Designing a minibinder against an HxlR-family transcriptional regulator

The surface this binder covers runs from a helix end and its adjoining loop, across a pair of strands, and along the side of another helix. It offers small polar side chains, exposed backbone, a few hydrophobic spots and several glutamates. It belongs to an HxlR-family transcriptional regulator from the Terrabacteria group, and the sequence shown may be one domain of that protein. Every structure and binding outcome described here comes from computational prediction, not from measurement.

Target sequence: MSKIIGSTPALALLPPEAFQQGCPTRAILEEVTNRWSPLILAALLGEPLRFSALNTKVQGISQKMLSQNLKVLVRSGLVERSVASTIPPQVTYTLTASGTELATMMCGLIHWMGGRTEQFRAAHERYDADSNQFDLGSGHSAQEGAMA

The starting binder has 63 residues and meets the target with two helices and the loop between them: SMKVTKKFIKFLKKLAKKREKLLREILRKKAKASPSDREFYSKLYASTKHVYDYAMSLLKENA

Computed backbone of the complex, before any changes:
Amino acid sequence: MSKIIGSTPALALLPPEAFQQGCPTRAILEEVTNRWSPLILAALLGEPLRFSALNTKVQGISQKMLSQNLKVLVRSGLVERSVASTIPPQVTYTLTASGTELATMMCGLIHWMGGRTEQFRAAHERYDADSNQFDLGSGHSAQEGAMA
Amino acid sequence: SMKVTKKFIKFLKKLAKKREKLLREILRKKAKASPSDREFYSKLYASTKHVYDYAMSLLKENA
Repeated sequence: MSKIIGSTPALALLPPEAFQQGCPTRAILEEVTNRWSPLILAALLGEPLRFSALNTKVQGISQKMLSQNLKVLVRSGLVERSVASTIPPQVTYTLTASGTELATMMCGLIHWMGGRTEQFRAAHERYDADSNQFDLGSGHSAQEGAMA
Repeated sequence: SMKVTKKFIKFLKKLAKKREKLLREILRKKAKASPSDREFYSKLYASTKHVYDYAMSLLKENA
């Protein structure tokens, strides 16, 4: 007796245009799945933050990159920039309604990754060990730098 | 609807508690604010409450 295995419901639910080049959905995807946007959104889900606090929290981002990403996220309607009349004036970044929904999904993704870091490390080590065995058999290691 | 893990449920509960505390702090600051800053604190309250309400709605869906 054989079991039939073979549904991929996630792919069946995606609109066909999501896989096409030039689709407006792809443009949004590119804005929000870059190196920094998921982390910025996740940080703002935790609390409203000023620029300096965001820069500290998202370690490794330059001020230039943070400024550029925040402009894109504000322009996309995901982040709101608010100014208090304190001395000096304080700018606070918050999530919009749409930004809250997206940031929650991004936090879910980040949690998934964080729970699997040791699994990924082990997979990298296994791959590297198998590549070492291939290098013993190939004899073209210098030209195959990606394999060395 | 997407199923959520126990770890993400704990995150949502922690987020909701943090946002509830922020809401009380924002109200205190608004009460002491100059007239020119009351609109700023009202907007901050609305954004903070939206995140709280959204977290609570997800928790109810997964209770």

Each trial makes several replacements in the incumbent, the best design so far, and is judged against it. Replacements are always in the binder, and target residues are identified as such.

Trial 1 combines R19N, L22F, D37H and H50S. R19 hydrogen-bonds to the backbone of target L44 and L45, L22 lies against target E47, D37 hydrogen-bonds to target S85, and H50 rests on target A97 and T100. The variant is predicted to bind more weakly, and it cannot be placed reliably on the target. Disturbing hydrogen bonds in both the first helix and the loop may be costly, but no single replacement can be blamed.

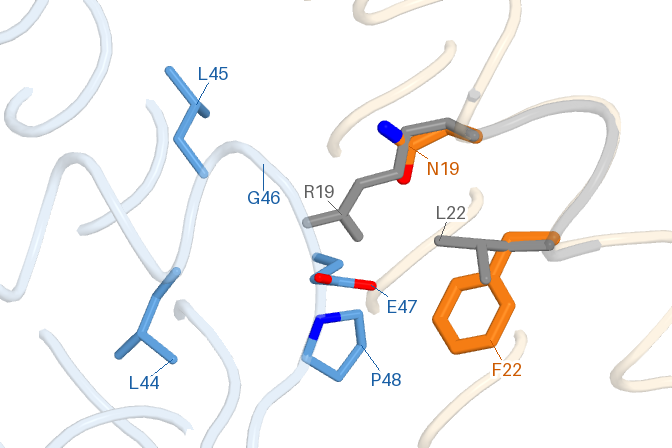
R19N and L22F near target L44 to P48, overlaid on the earlier design's pose, with old side chains gray, new ones orange and target residues blue. The close-ups each come from a single predicted structure, whose polar contacts are dashed; the text counts only contacts that most of the models share.

Trial 2 makes F11Y, L44Y, H50F and V51K. F11 sits against target L45, C107 and H111, binder L44 against target P48, and both H50 and V51 against target T100. This design underperforms in silico and has no dependable pose. Adding a hydroxyl at 11 and a charge at 51 could be unfavorable where nonpolar side chains were sheltered.

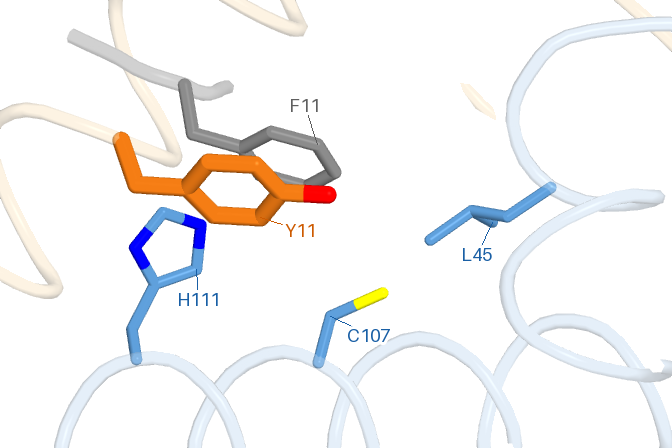
F11Y with target L45, C107 and H111.

In trial 3, L44K and V51M alter the second helix where it meets target P48 and T100, respectively. The pair is predicted to impair binding, and the binder's position becomes uncertain. Both new side chains are long and flexible, and may fill these sites less neatly than the branched ones did.

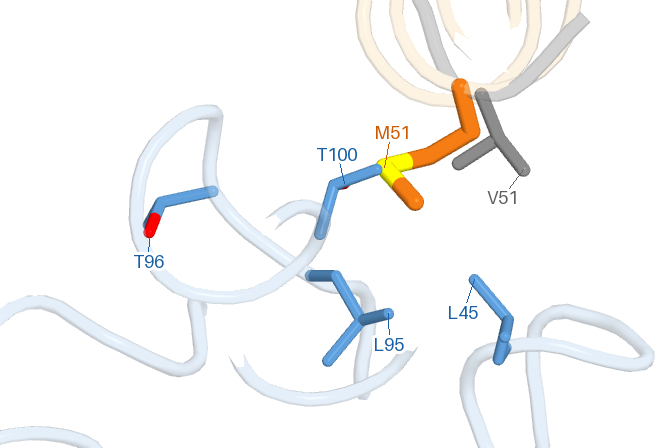
V51M, overlaid on the earlier pose, with target L45, L95, T96 and T100.

Trial 4 pairs F8A with D37S. The F8 ring lies over target T104 and G108, while D37 bonds to target S85, including its backbone. The prediction is for worse binding, with no trustworthy arrangement of the complex. Glycine leaves room on a helix surface for a flat ring, which alanine cannot fill, though the shorter serine at 37 may contribute too.

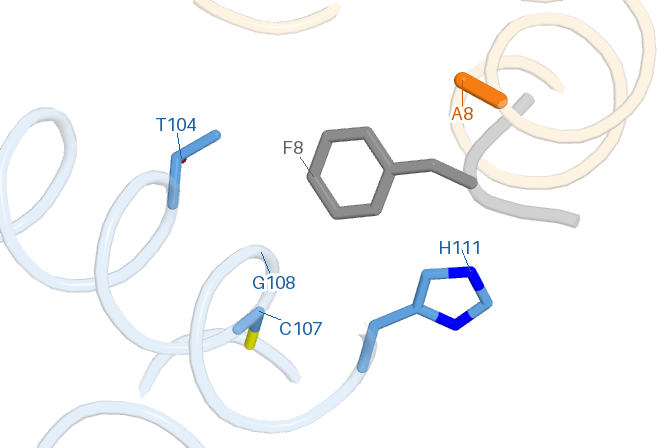
F8A with target T104, C107, G108 and H111.

Trial 5 brings R19M and F40R. R19 donates to the target backbone, and F40 covers target S82, V83, A84 and T92 on the strands. The variant is predicted to bind worse, and its placement is unresolved. Methionine cannot make the arginine's hydrogen bonds, and a flexible, charged side chain is probably a poor cover for the strands.

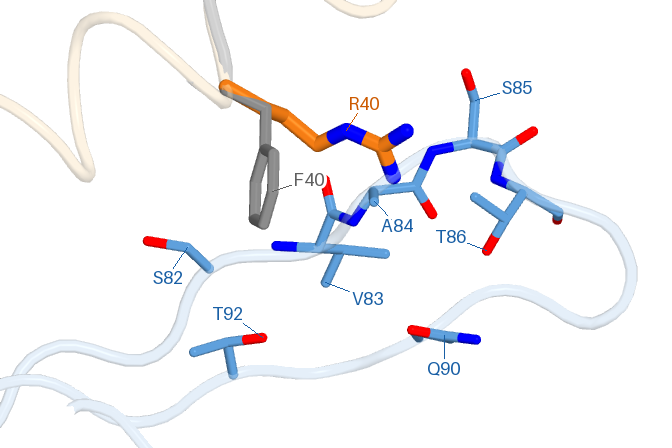
F40R, overlaid on the earlier pose, with target S82 to T86, Q90 and T92.

Trial 6 tests T5D and F40Y. T5 has no consistent partner on the target, and F40 is the ring over the strands. The modelled interface improves, and this design becomes the incumbent. Y40 keeps the phenylalanine's contacts and adds a hydrogen bond to target T92, while D5 makes no regular contact. A hydroxyl suits this partly polar surface and is the likelier explanation, although it is not tested alone.

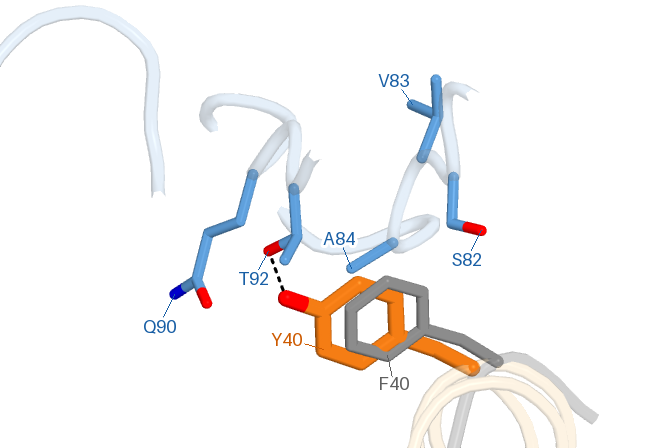
F40Y with target S82, V83, A84, Q90 and T92.

Trial 7 introduces K43R and H50T. K43 only grazes target S82, and H50 touches target A97 and T100. Predicted binding is essentially unchanged, so the incumbent stays. R43 brushes target E80, S82 and V83, and T50 retains only target A97. Elsewhere, binder S47 gains a hydrogen bond to target T94, and binder K18 loses touch with target G46 and moves clear of target K57. Small gains and losses may cancel.

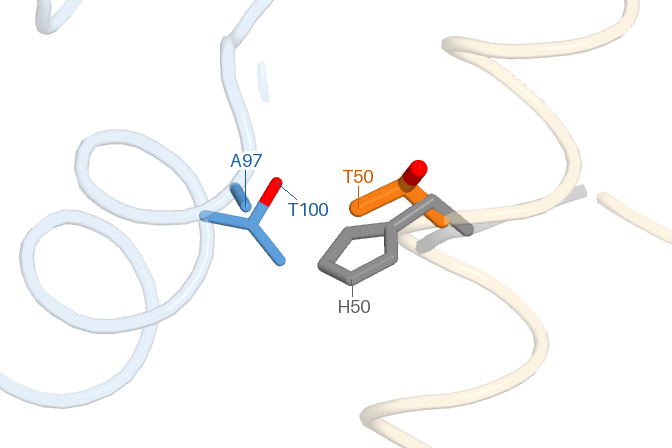
H50T with target A97 and T100.

Trial 8 makes F8L, K18E, Y40N and S47L. F8 now contacts target C107, G108 and H111, and K18 forms a salt bridge with target E47. Y40 covers the strands, and S47 bonds to the backbone of target L95. The design is predicted to bind far more weakly, with no reliable pose. It gives up two rings and a hydroxyl at 47 and puts an acid where a base paired with glutamate, so there are several plausible causes.

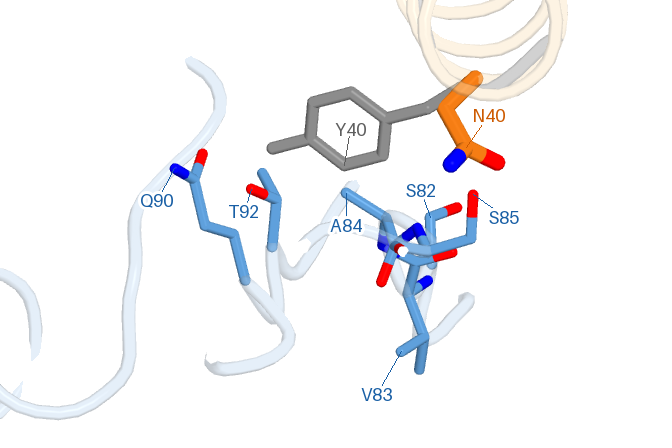
Y40N, overlaid on the earlier pose, with target S82 to S85, Q90 and T92.

Trial 9 couples K7D with K43R. K7 makes no lasting contact, and K43 just reaches target S82. This variant outperforms the incumbent in silico and takes its place. D7 settles against target H111, which binder F8 no longer touches, and R43 forms a salt bridge with target E80. Either could help, but R43 did not form that bridge in trial 7, so its value may depend on context.

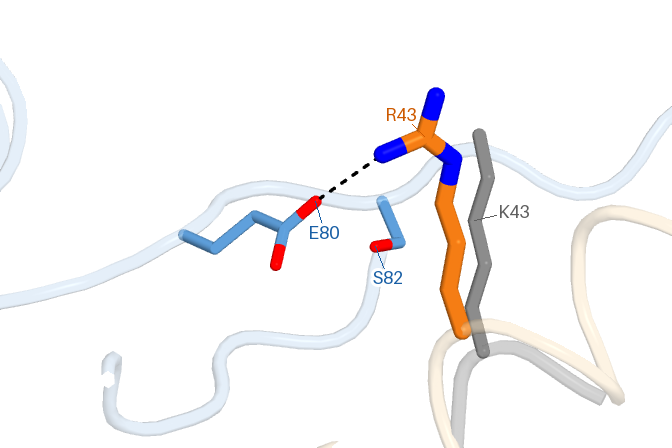
K43R with target E80 and S82.

Trial 10 tries K18R and L58R. K18 lies along target G46 and E47, pairing with the glutamate, and L58 skims target T104. Binding is predicted to be much worse, and the complex is poorly defined. Arginine preserves the charge at 18, so its bulkier tip may fit badly, or the new charge at 58 may be responsible.

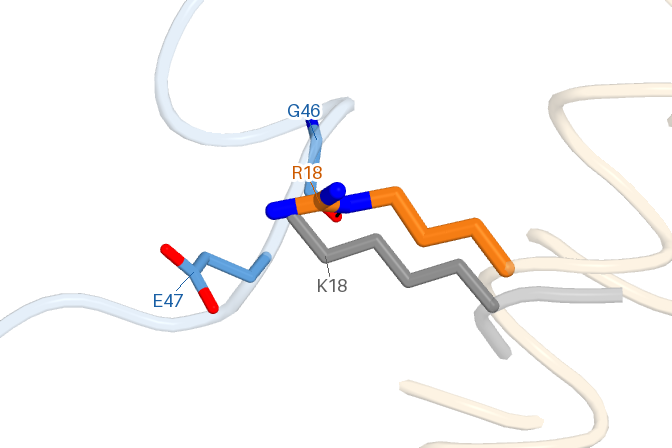
K18R with target G46 and E47.

Trial 11 makes S36L and S42D. S36, in the loop, has only a glancing contact with target S85, and S42 has no regular partner. The design is predicted to bind more tightly and is carried forward. L36 is just as peripheral, D42 stays off the target, and binder D37 gains contact with target A84. The loop may be seated better, but the contacts do not really explain the gain.

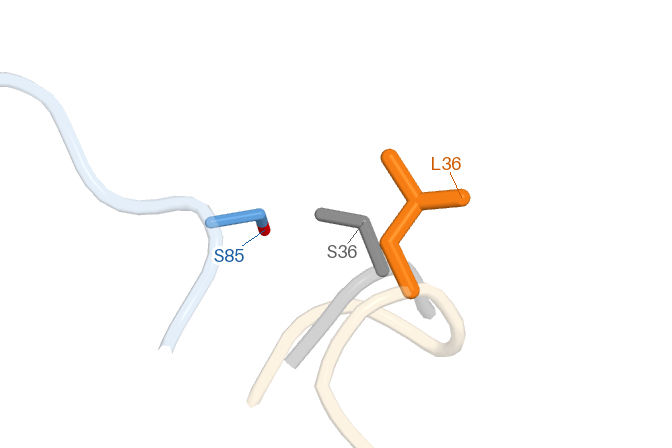
S36L with target S85.

Trial 12 combines D5T and L15F. In the incumbent, D5 now hydrogen-bonds to target H111, and L15 leans on target L45. The changes are predicted to impair binding severely, leaving no credible pose. Threonine may lose the bond to the histidine, and a rigid ring at 15 may crowd the target leucine.

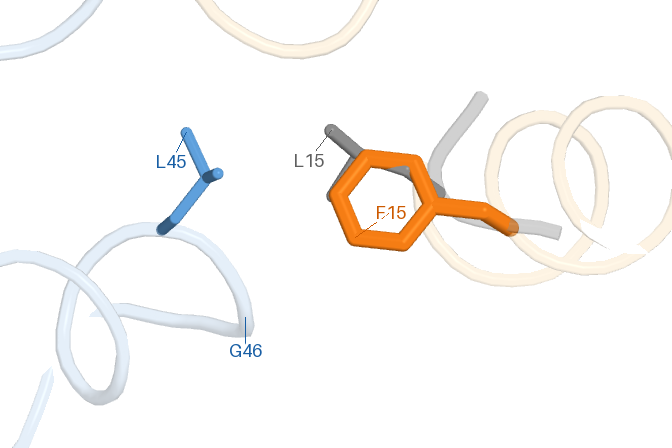
L15F with target L45 and G46.

In trial 13, D7E lengthens the side chain touching target H111, and F11V shortens one touching target L45. The modelled interface deteriorates. E7 still meets the histidine, whereas V11 has no persistent contact with the target. The likely cost is that valine is too short to reach the hydrophobic patch.

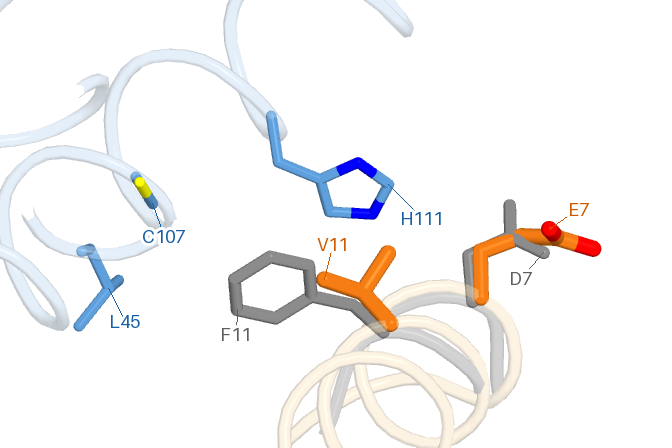
D7E and F11V with target L45, C107 and H111.

Trial 14 revises the first helix with L15I, R19Q, L22I and K29E. L15 contacts target L45, R19 bonds to the backbone of target L44 and L45, both R19 and L22 touch target E47, and K29 has no stable partner. The result is predicted to bind better and becomes the incumbent. I15 lightly touches target L45 and G46, Q19 bonds to the backbone of target G46, I22 keeps the contact with target E47, and E29 remains unengaged. Binder L44 gains contact with target P48, while binder K18 again comes near the like-charged target K57. Glutamine may combine reach and hydrogen bonding in a way that asparagine and methionine could not, but the credit belongs to the whole set.

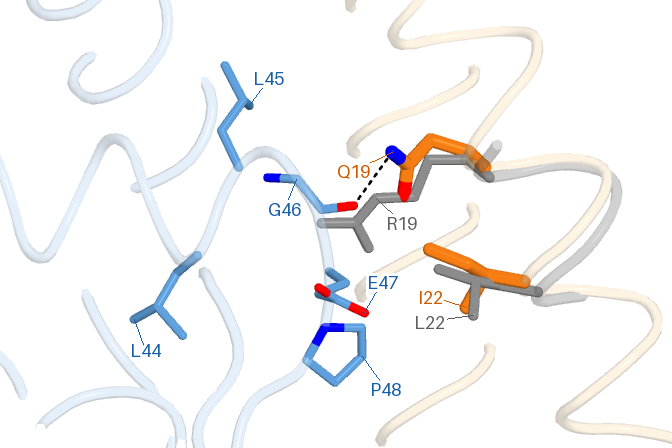
R19Q and L22I with target L44 to P48.

Trial 15 pairs F11D with V51F. F11 lies against target L45 and C107, and V51 against target T100. The variant underperforms badly in silico and finds no dependable position. A carboxylate is ill suited to that hydrophobic patch, and phenylalanine may be too large for the valine's space.

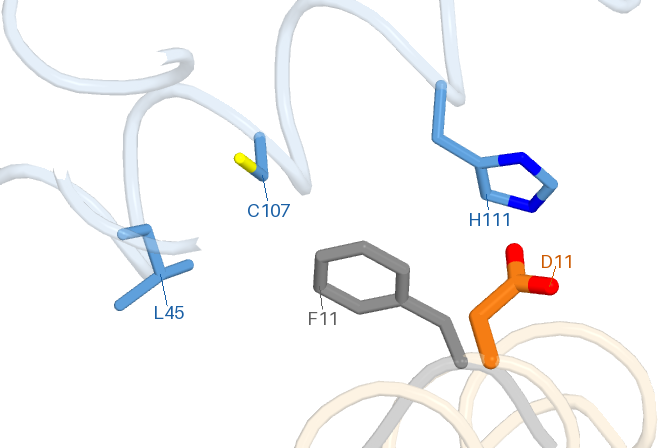
F11D, overlaid on the earlier pose, with target L45, C107 and H111.

Trial 16 makes L36Q, L44V, V51T and Y54F. L36 grazes target S85, and binder L44 spans target P48, T92 and T94. V51 meets target T100, and Y54 covers target T100, E101 and T104. Much weaker binding is predicted. Q36 rests on target S85, T51 adds a hydrogen bond to target T100, and F54 keeps the tyrosine's contacts. However, V44 reaches only target P48, and binder D37 loses target A84. Poorer coverage of the strands may outweigh the new bond, though losing the hydroxyl at 54 could also matter.

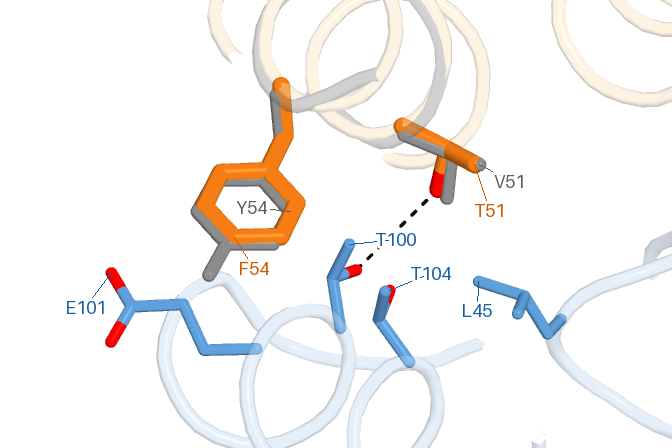
Y54F and V51T with target L45, T100, E101 and T104.

Trial 17 tests T48I and Y54R. T48 is at the fringe of target P48, and Y54 lies across target T100, E101 and T104. The modelled interface deteriorates sharply. I48 makes fuller contact with the proline, but R54 retains only target T100 and forms no salt bridge with target E101. Binder F8 also loses target T104, and binder K18 loses target G46. This helix face seems to need the breadth of a ring more than a complementary charge.

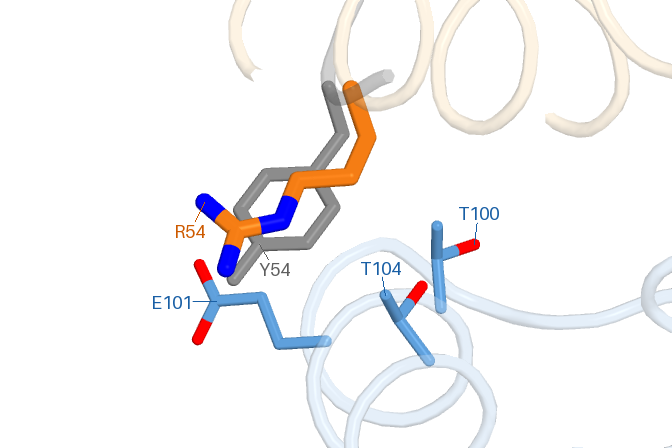
Y54R with target T100, E101 and T104.

Trial 18 combines D5S, F8T, F11N and Y40F. D5 bonds to target H111, F8 covers target T104, C107 and G108, F11 meets target L45 and C107, and Y40 bonds to target T92. The design is predicted to bind far worse, and no convincing pose emerges. Since F40 was compatible with a defined interface at the start, exchanging both first-helix rings for small polar residues is the more likely cause.

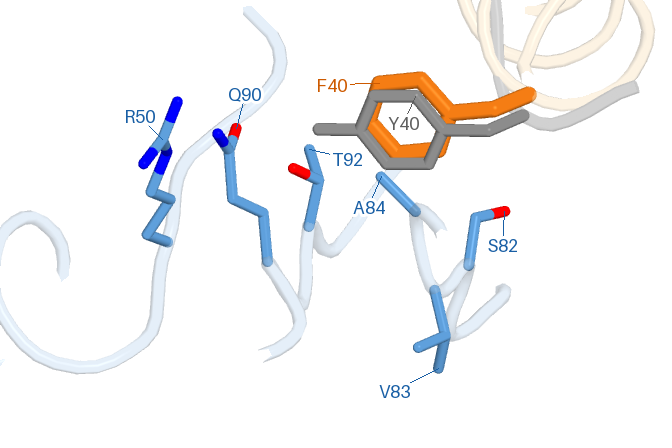
Y40F with target R50, S82, V83, A84, Q90 and T92.

The best design overall is that of trial 14, carrying T5D, K7D, L15I, R19Q, L22I, K29E, S36L, F40Y, S42D and K43R. It is predicted to bind far better than the start, with a confidently modelled interface.

Final sequence: SMKVDKDFIKFLKKIAKKQEKILREILREKAKASPLDREYYDRLYASTKHVYDYAMSLLKENA

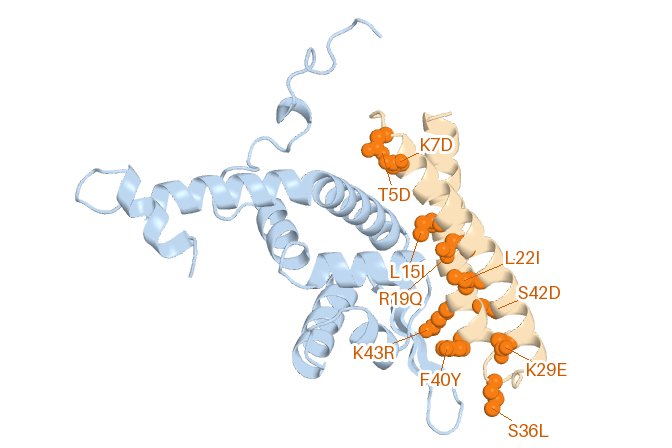
The final complex, with the target pale blue, the binder pale orange and side chains that differ from the start as orange spheres.

The predictions favor a binder that lays aromatic rings on this target: F8 over target T104, C107 and G108, F11 against target L45 and C107, Y40 on the strands with a bond to target T92, and Y54 across target T100, E101 and T104. Between these, they favor a leucine at 44 that spans target P48, T92 and T94, and a compact valine at 51 against target T100.

The favored polar contacts are D5 and D7 beside target H111, K18 paired with target E47 and flanked by binder I22, Q19 at the backbone of target G46, D37 at target S85, and S47 at the backbone of target L95. The bridge from R43 to target E80 is less certain, as it is not among the final design's main contacts.

Because replacements always came in groups, these preferences are inferences. The predictions argue against shrinking the rings or making them charged, shortening the side chain at 44, adding bulk at 15 or 51, and exchanging the lysine at 18, even for arginine. A new hydrogen bond looks most useful when, as with Y40, the existing packing is preserved.